# Side-chain recognition between a minibinder and a Pseudomonas DUF1654 protein

The target was a DUF1654 domain-containing protein from Pseudomonas.

Target sequence: MPSPAFTTSKPSSSYESAGRRLQALIAAPSVQKVQAVTVARLDHESPEDWQRLLDEIGETSGVRVETLEGGTVRIGWREYCDA

Starting minibinder sequence: SRWFALFFILNQVMYLGERALELLENPDSFLYKMIRRNSRRYGVSEREVRRALRRAVKGEVSMEEALRTLVRLFGLPDDEEEYLASIVRRRRRQ

This is the structural model for those sequences.
């Protein structure tokens, strides 16, 4: 993961594990075909780490991150991408 | 982040394969726009980015070689290059 050490008490394997899980989901051919994916945080994943990952992903130009009802998240990078 | 910008671009190009050639040259395409905006955000020559990707898609250089070029263009550390390269290798050996 490209973003080490944070202001929290300690960086966790939860950040790295959640990051690898998101990367694998986004990279899947079926997701690349649609250019969007809906994901949810797993119970054991830190909410703070999860939000950090989403913020970092959303900083990518052309990628939109939208929080849905119930806490799931849609990440899309096709027709709804801003410049 | 610069890393996620390349991550998204790379995965789209690998998914599209040869179809990426047309999109890389079409200013109205999502791929062209995504490359332009992220290149501008990080002060990188979008023309050099498209050139590296086009050469790899045409088979003139390997995708791993193109990735090395892109990592340097975007100013990423060398250890990030190896991680991205592992993603490229893993996908091609499916």
């Amino acid at each position: 993961m490209p973003s080490p050490a944070f202001t929290t008490s300690k960086p966790s394997s939860s950040y790295e594990s959640a990051g690898r899980r998101l990367q694998a989901l986004i990279a899947a051919p079926s997701v690349q075909k649609v250019q969007a994916v809906t994901v949810a945080r797993l119970d054991h994943e830190s909410p703070e780490d999860w939000q950090r990952l989403l913020d970092e992903i959303g900083e990518t130009s052309g990628v939109r991150v939208e929080t849905l009802e119930g806490g799931t998240v849609r990440i899309g990078w096709r027709e709804y991408c801003d410049a | 982040s610069r890393w996620f910008a390349l991550f998204f671009i790379l995965n789209q190009v690998m998914y599209l394969g040869e179809r990426a050639l047309e999109l890389l040259e079409n200013p109205d395409s999502f791929l062209y726009k995504m490359i332009r905006r992220n290149s501008r955000r990080y002060g990188v020559s979008e023309r050099e980015v498209r050139r590296a990707l086009r050469r790899a898609v045409k088979g003139e250089v390997s995708m791993e070689e193109a990735l090395r070029t892109l990592v340097r263009l975007f100013g990423l550390p060398d250890d990030e290059e190896e991680y991205l390269a592992s993603i490229v290798r893993r996908r091609r050996r499916q």

Nothing here was measured at the bench: all structures and all effects on binding were computed predictions.

## Design 1: N11M

N11M exchanged a polar amide in the binder's first helix for a flexible, nonpolar side chain. The asparagine had rested against target A27 and Q32. With N11M, the binder was predicted to grip the target about as well as the starting design, which remained the best design so far.

Methionine touched the same residues, suggesting that this contact did not require an amide. Binder Q12 lost some of its hydrogen bonding to target Q32, but binder F4, F7 and M34 gained contacts that may have compensated.

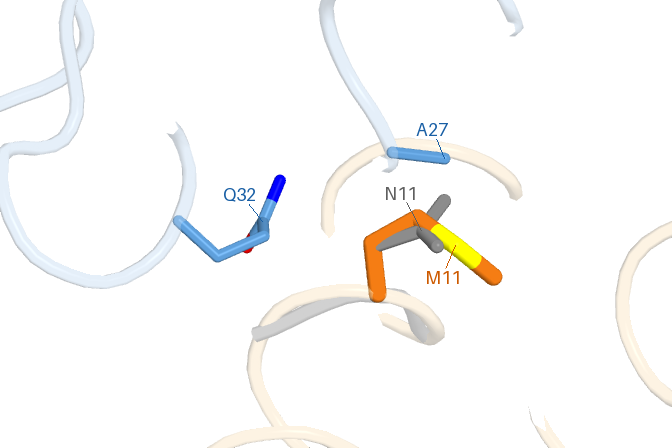
N11M beside target A27 and Q32, with the old side chain in gray, the new one in orange and target residues in blue. Here and below, any dashes link polar atoms that lie close in one sampled model; the discussion ignores those that don't recur across predictions.

## Design 2: Y15Q

Y15Q removed an aromatic ring from helix 1, where it had lain across target P29, Q32 and K33. This variant showed a loss in predicted affinity and was set aside.

Glutamine reached only target Q32, and the hydrogen bonds from binder Q12 to that residue disappeared. A narrow, polar side chain probably could not replace the broad face that tyrosine offered to proline and to the methylene groups of lysine.

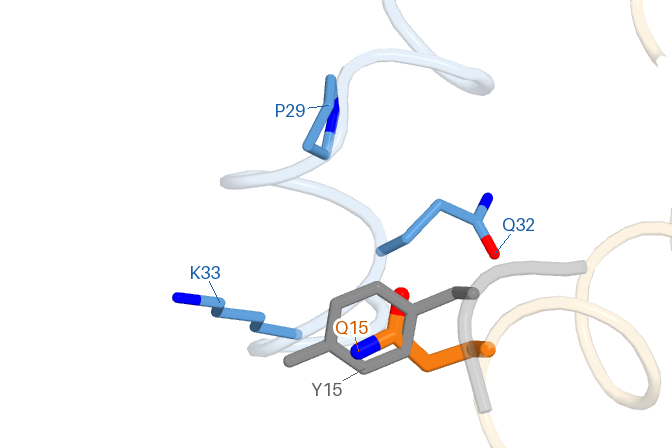
Y15Q with target P29, Q32 and K33.

## Design 3: Y15L

Y15L put a branched aliphatic group in place of the same ring over target P29, Q32 and K33. What it produced in the model was weaker binding.

The binder shifted, leaving leucine against target Q35 and away from the original patch. New contacts elsewhere, including binder R91 with target Q32, did not make up the difference. Hydrophobicity alone appeared insufficient at this position.

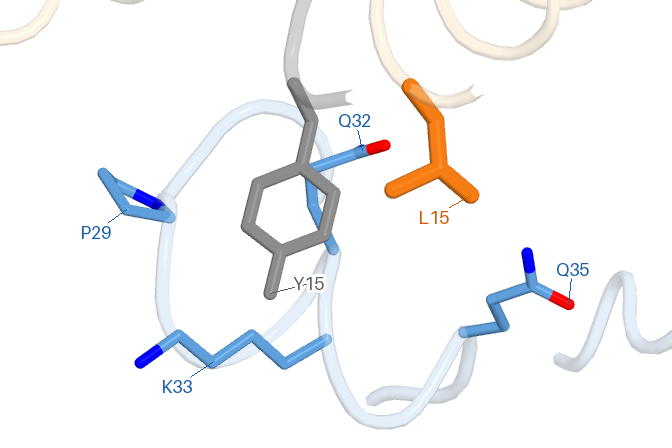
Y15L with target P29, Q32, K33 and Q35.

## Design 4: N38Y

N38Y enlarged a helix 3 residue that had sat against target S61 and formed a hydrogen bond to its backbone. The computed verdict was greatly reduced binding.

The variant could not be placed reliably on the target, so its contacts were unknown. A hydrogen bond to a backbone demands a particular distance and direction, and the much longer tyrosine plausibly could neither reproduce it nor fit the space.

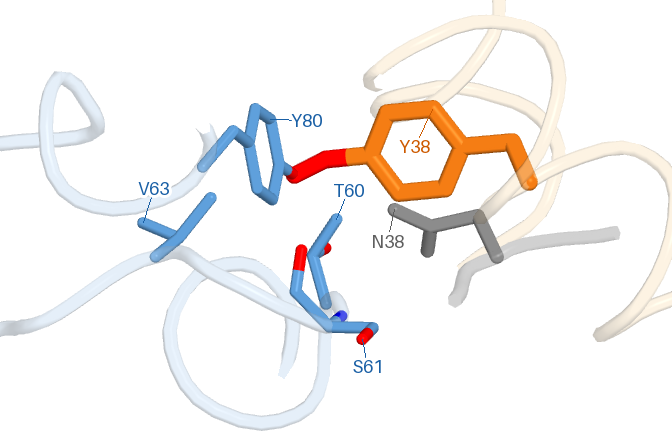
N38Y with target T60, S61, V63 and Y80.

## Design 5: F30M

F30M replaced a helix 3 phenylalanine that had touched target Q35 and R78. Predicted affinity for the target was reduced after the edit.

Methionine lay against target Y80 instead, while binder N11 and Q12 lost interactions with target Q32. The rigid ring may have braced this part of the interface better than a flexible chain could.

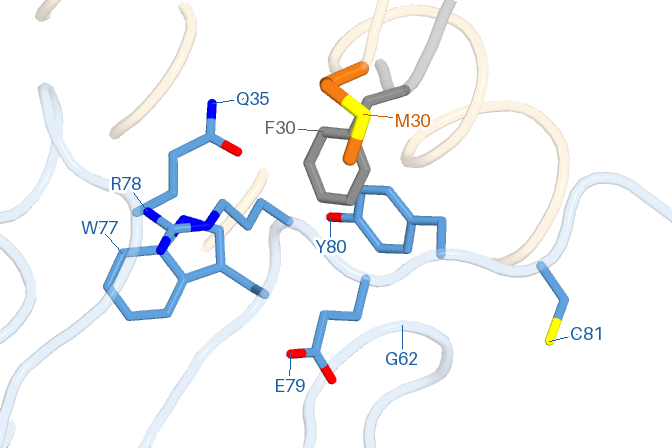
F30M amid target Q35, G62 and W77 through C81.

## Design 6: M34Y

M34Y introduced a phenolic ring into helix 3, where methionine had only grazed target S61 and V63. Carrying M34Y, the binder was expected to attach far less firmly.

No trustworthy bound arrangement emerged. One possible reason was crowding: methionine can bend into a narrow gap that excludes a rigid ring. Light contact did not necessarily mean spare room.

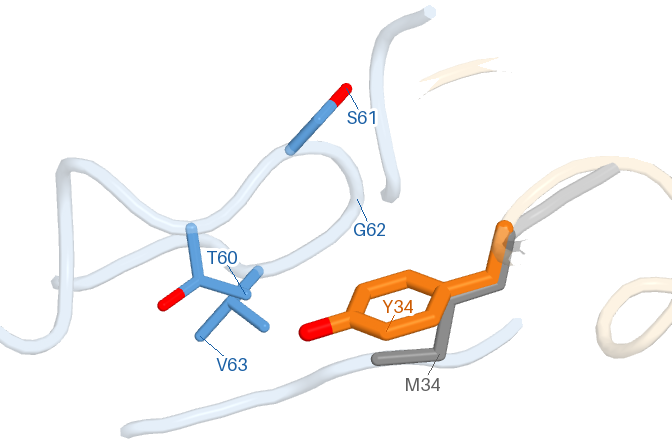
M34Y laid onto the earlier design's pose, with target T60, S61, G62 and V63.

## Design 7: F4E

F4E placed a carboxylate near the start of helix 1, where phenylalanine had leaned on target E56 and I57. With F4E, the binder's predicted grip was far worse.

The model found no dependable placement for the binder. Glutamate would probably have paid a desolvation cost beside the nonpolar target I57 and been repelled by target E56.

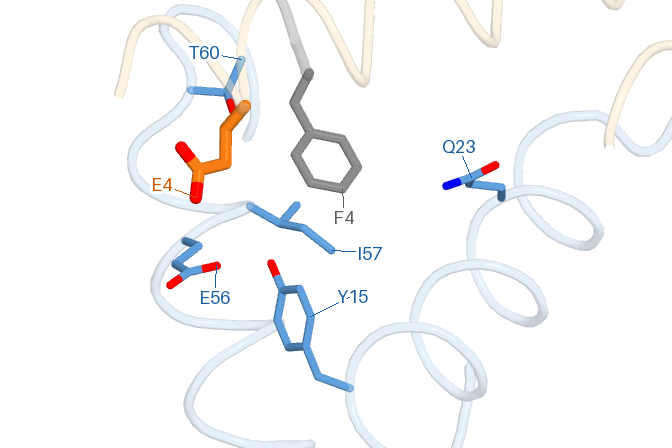
F4E with the target's Y15, Q23, E56, I57 and T60.

## Design 8: N38H

N38H substituted an imidazole for the amide that had bonded to the backbone of target S61. Assessed against the target, the variant suffered a large loss in computed affinity.

As with tyrosine, the bound position was left uncertain. Both rings can donate hydrogen bonds, so the two results suggested that asparagine's compact shape and geometry mattered beyond its polarity.

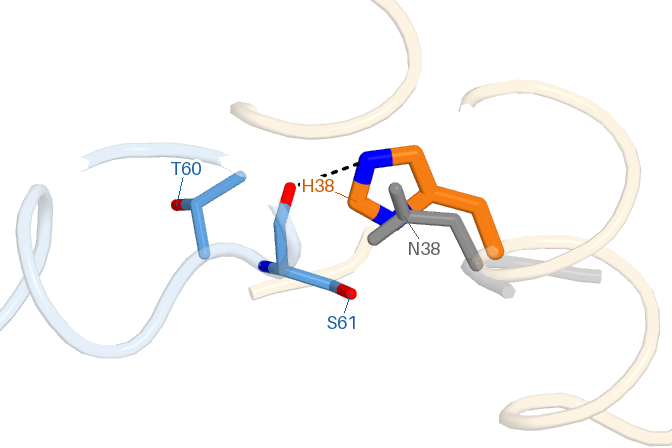
N38H with target T60 and S61.

## Design 9: Y15N

Y15N put a short amide where tyrosine had covered target P29, Q32 and K33. The edit produced weaker predicted binding, and the starting sequence remained the best design so far.

Asparagine touched target Q32 and formed a hydrogen bond with it, but the binder moved, and the position no longer reached target P29 or K33. The new bond apparently did not repay the lost aromatic surface.

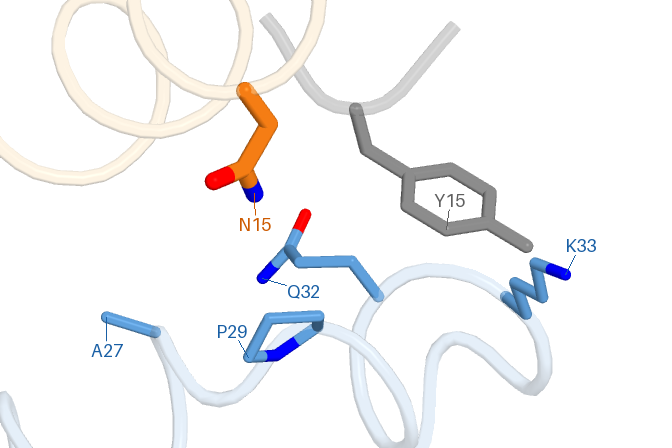
Y15N with target A27, P29, Q32 and K33.

## Design 10: Y83T

Y83T shortened a helix 6 residue that had lain against target Q23 and shared a hydrogen bond with it. The model's verdict was improved binding. This became the best design so far, and Y83T was carried forward.

Threonine touched target M1 and bonded to its backbone. Binder R37 also gained contact with target Y80, while binder Q12 lost contact with target W77. The smaller side chain may have accommodated the target's amino terminus more easily, although chain ends are often mobile and that explanation was tentative.

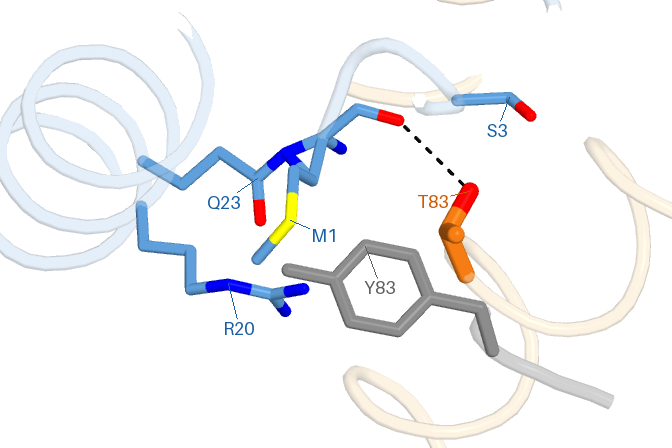
Y83T with target M1, S3, R20 and Q23.

## Design 11: Q12D

Q12D, made on the Y83T design, turned a helix 1 amide into a shorter acid. Glutamine had formed hydrogen bonds with both the backbone and side chain of target Q32, and with target Q35. Modelled affinity after Q12D was sharply reduced, and the edit was dropped.

Aspartate bonded to target Q35 and W77 but no longer to Q32, and binder R91 lost its bond to the backbone of target A27. An amide both donates and accepts hydrogen bonds, whereas a carboxylate only accepts them and is costly to bury. Either difference could have contributed.

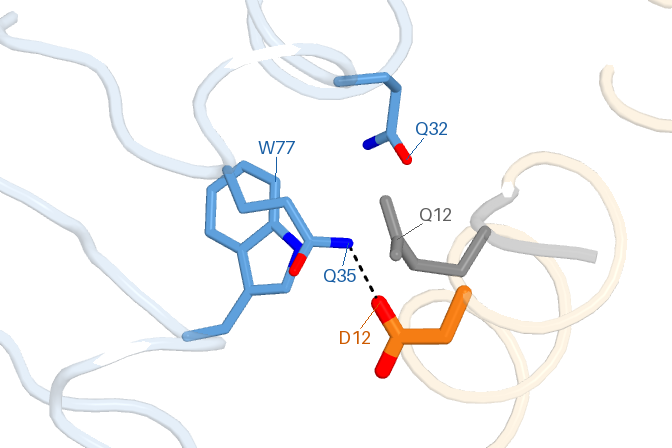
Q12D with target Q32, Q35 and W77.

## Design 12: W3F

W3F reduced the size of a helix 1 aromatic residue that had touched target M1, P2 and Q23. Carrying this edit, the binder was predicted to attach more firmly, making W3F+Y83T the best design so far.

Phenylalanine kept only the contact with target Q23, and binder F30 lost contact with target C81. These losses did not explain the gain, though the smaller ring may have fitted with less strain.

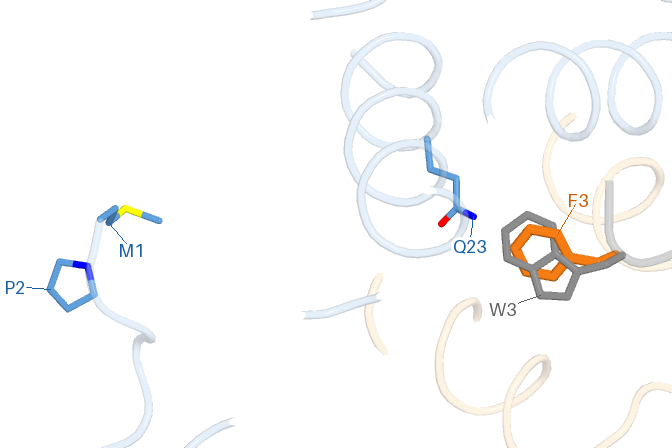
W3F with target M1, P2 and Q23.

## Design 13: L23E

L23E introduced a charge into helix 2, at a leucine that had made no persistent contact with the target. With L23E, the modelled binder gripped far worse than the best design so far.

Glutamate also stayed clear of the target, yet binder Q12 lost interactions with target Q32 and Q35. The effect was presumably indirect: leucine may have helped hold the binder's helices in position.

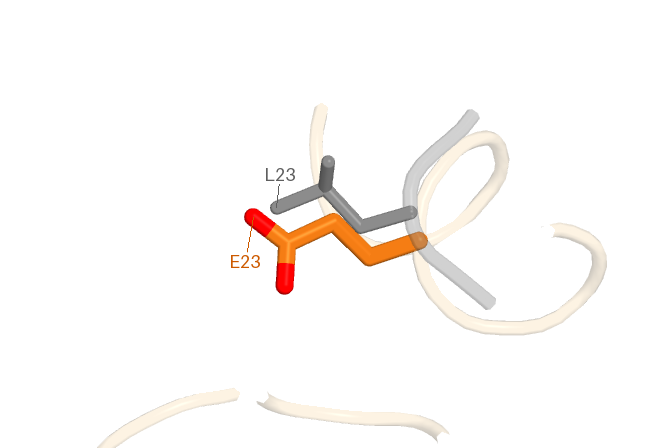
L23E, with no target residue near enough to be drawn.

## Design 14: Q12E

Q12E changed the charge while preserving the length of the glutamine bonded to target Q32 and Q35. Against the target, this variant showed a large loss in predicted affinity.

Glutamate retained a bond to target Q35 but none to Q32, and binder M34 lost contact with target W77. Since both acids gave up target Q32, the likely cause was the added charge or the missing donor rather than side-chain length.

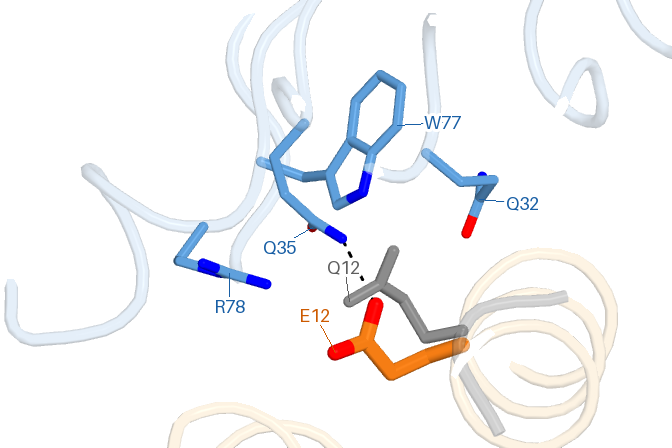
Q12E with target Q32, Q35, W77 and R78.

## Design 15: F4W

F4W enlarged the ring that, in the best design so far, lay against target L53, E56 and I57. What it produced was essentially unaltered binding in the prediction, so phenylalanine stayed.

Tryptophan kept target E56 and I57 and traded L53 for Q23. Taken with F4E, this suggested a site that wanted an uncharged, hydrophobic surface but tolerated different ring sizes.

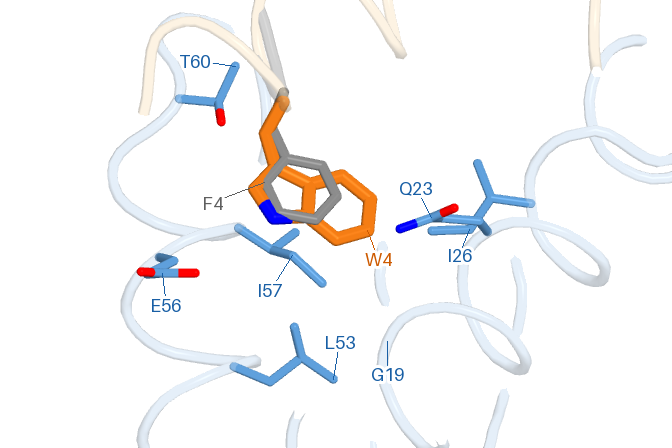
F4W among target residues including Q23, L53, E56 and I57.

## Design 16: Y15S

Y15S kept a hydroxyl but removed the ring that had spanned target P29, Q32 and K33. The predicted verdict was reduced binding, and tyrosine was retained.

Serine scarcely reached target Q32 and K33, and binder Q12 again lost hydrogen bonding to target Q32. All four replacements tried here thus pointed to a need for the reach and flat surface of tyrosine.

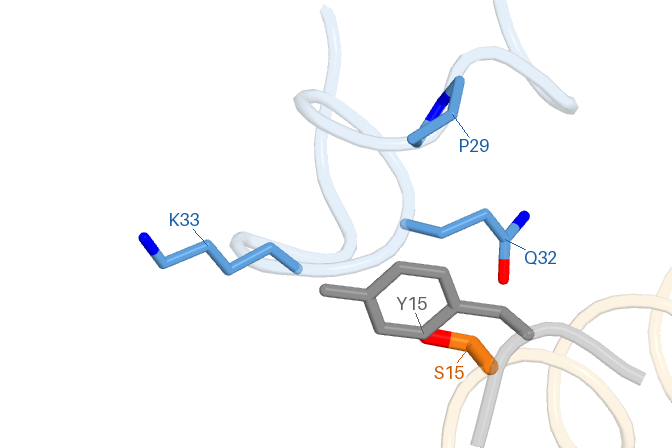
Y15S with target P29, Q32 and K33.

## Design 17: R37G

R37G removed a long, positively charged side chain from helix 3, where it had rested on target Y80. Computed affinity for the target improved, and the edit was kept.

Glycine only brushed target S61, so no new contact accounted for the gain. Removing bulk or charge may have let neighboring binder residues settle against the target.

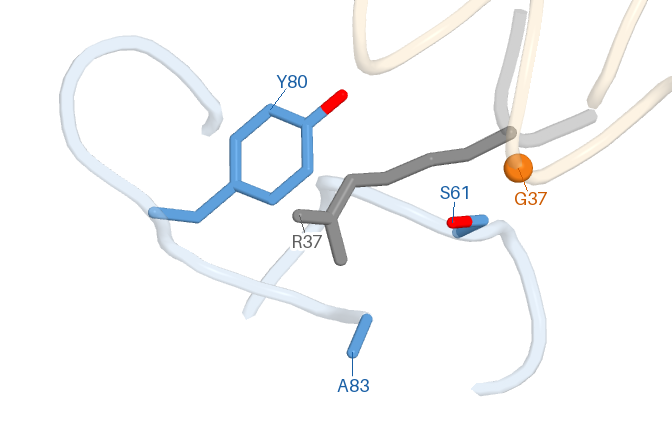
R37G with target S61, Y80 and A83.

## The final design and the target's preferences

The best design overall was W3F+R37G+Y83T, which was predicted to bind far better than the starting design.

Final sequence: SRFFALFFILNQVMYLGERALELLENPDSFLYKMIRGNSRRYGVSEREVRRALRRAVKGEVSMEEALRTLVRLFGLPDDEEETLASIVRRRRRQ

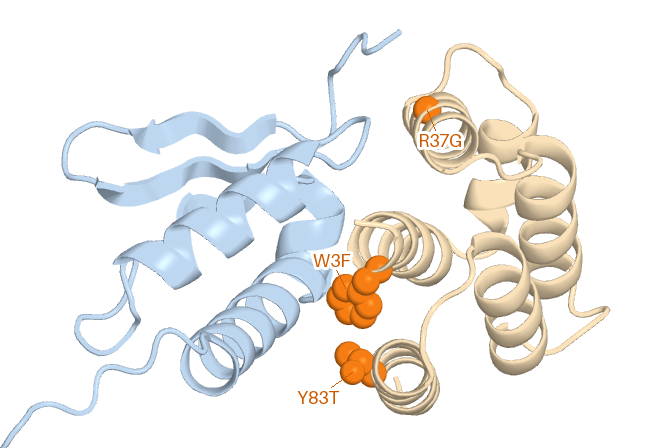
The final complex, with the target in pale blue, the binder in pale orange and the side chains that differ from the start as orange spheres.

The predictions favored an interface built around binder helix 1. Its aromatic residues F3, F4, F7 and F8 covered a surface formed by target Q23, I26, E56, I57, V63 and W77. Binder position 4 accepted either phenylalanine or tryptophan, and position 11 either asparagine or methionine. Position 12 did best with a neutral glutamine bonded to target Q32 and Q35, and position 15 with a tyrosine across target P29, Q32 and K33.

On binder helix 3, the model preferred phenylalanine at 30, flexible methionine at 34 and compact asparagine at 38, the last bonded to the backbone of target S61. Binder S1, R41 and R91 added hydrogen bonds to target E56 and the backbones of target E59 and A27, respectively, though no edit tested their importance.

The predictions disfavored acids at binder positions 4, 12 and 23, rings at 34 and 38, and removal of the rings at 15 and 30. They favored keeping the central aromatic and amide contacts while using smaller residues at positions 3, 37 and 83.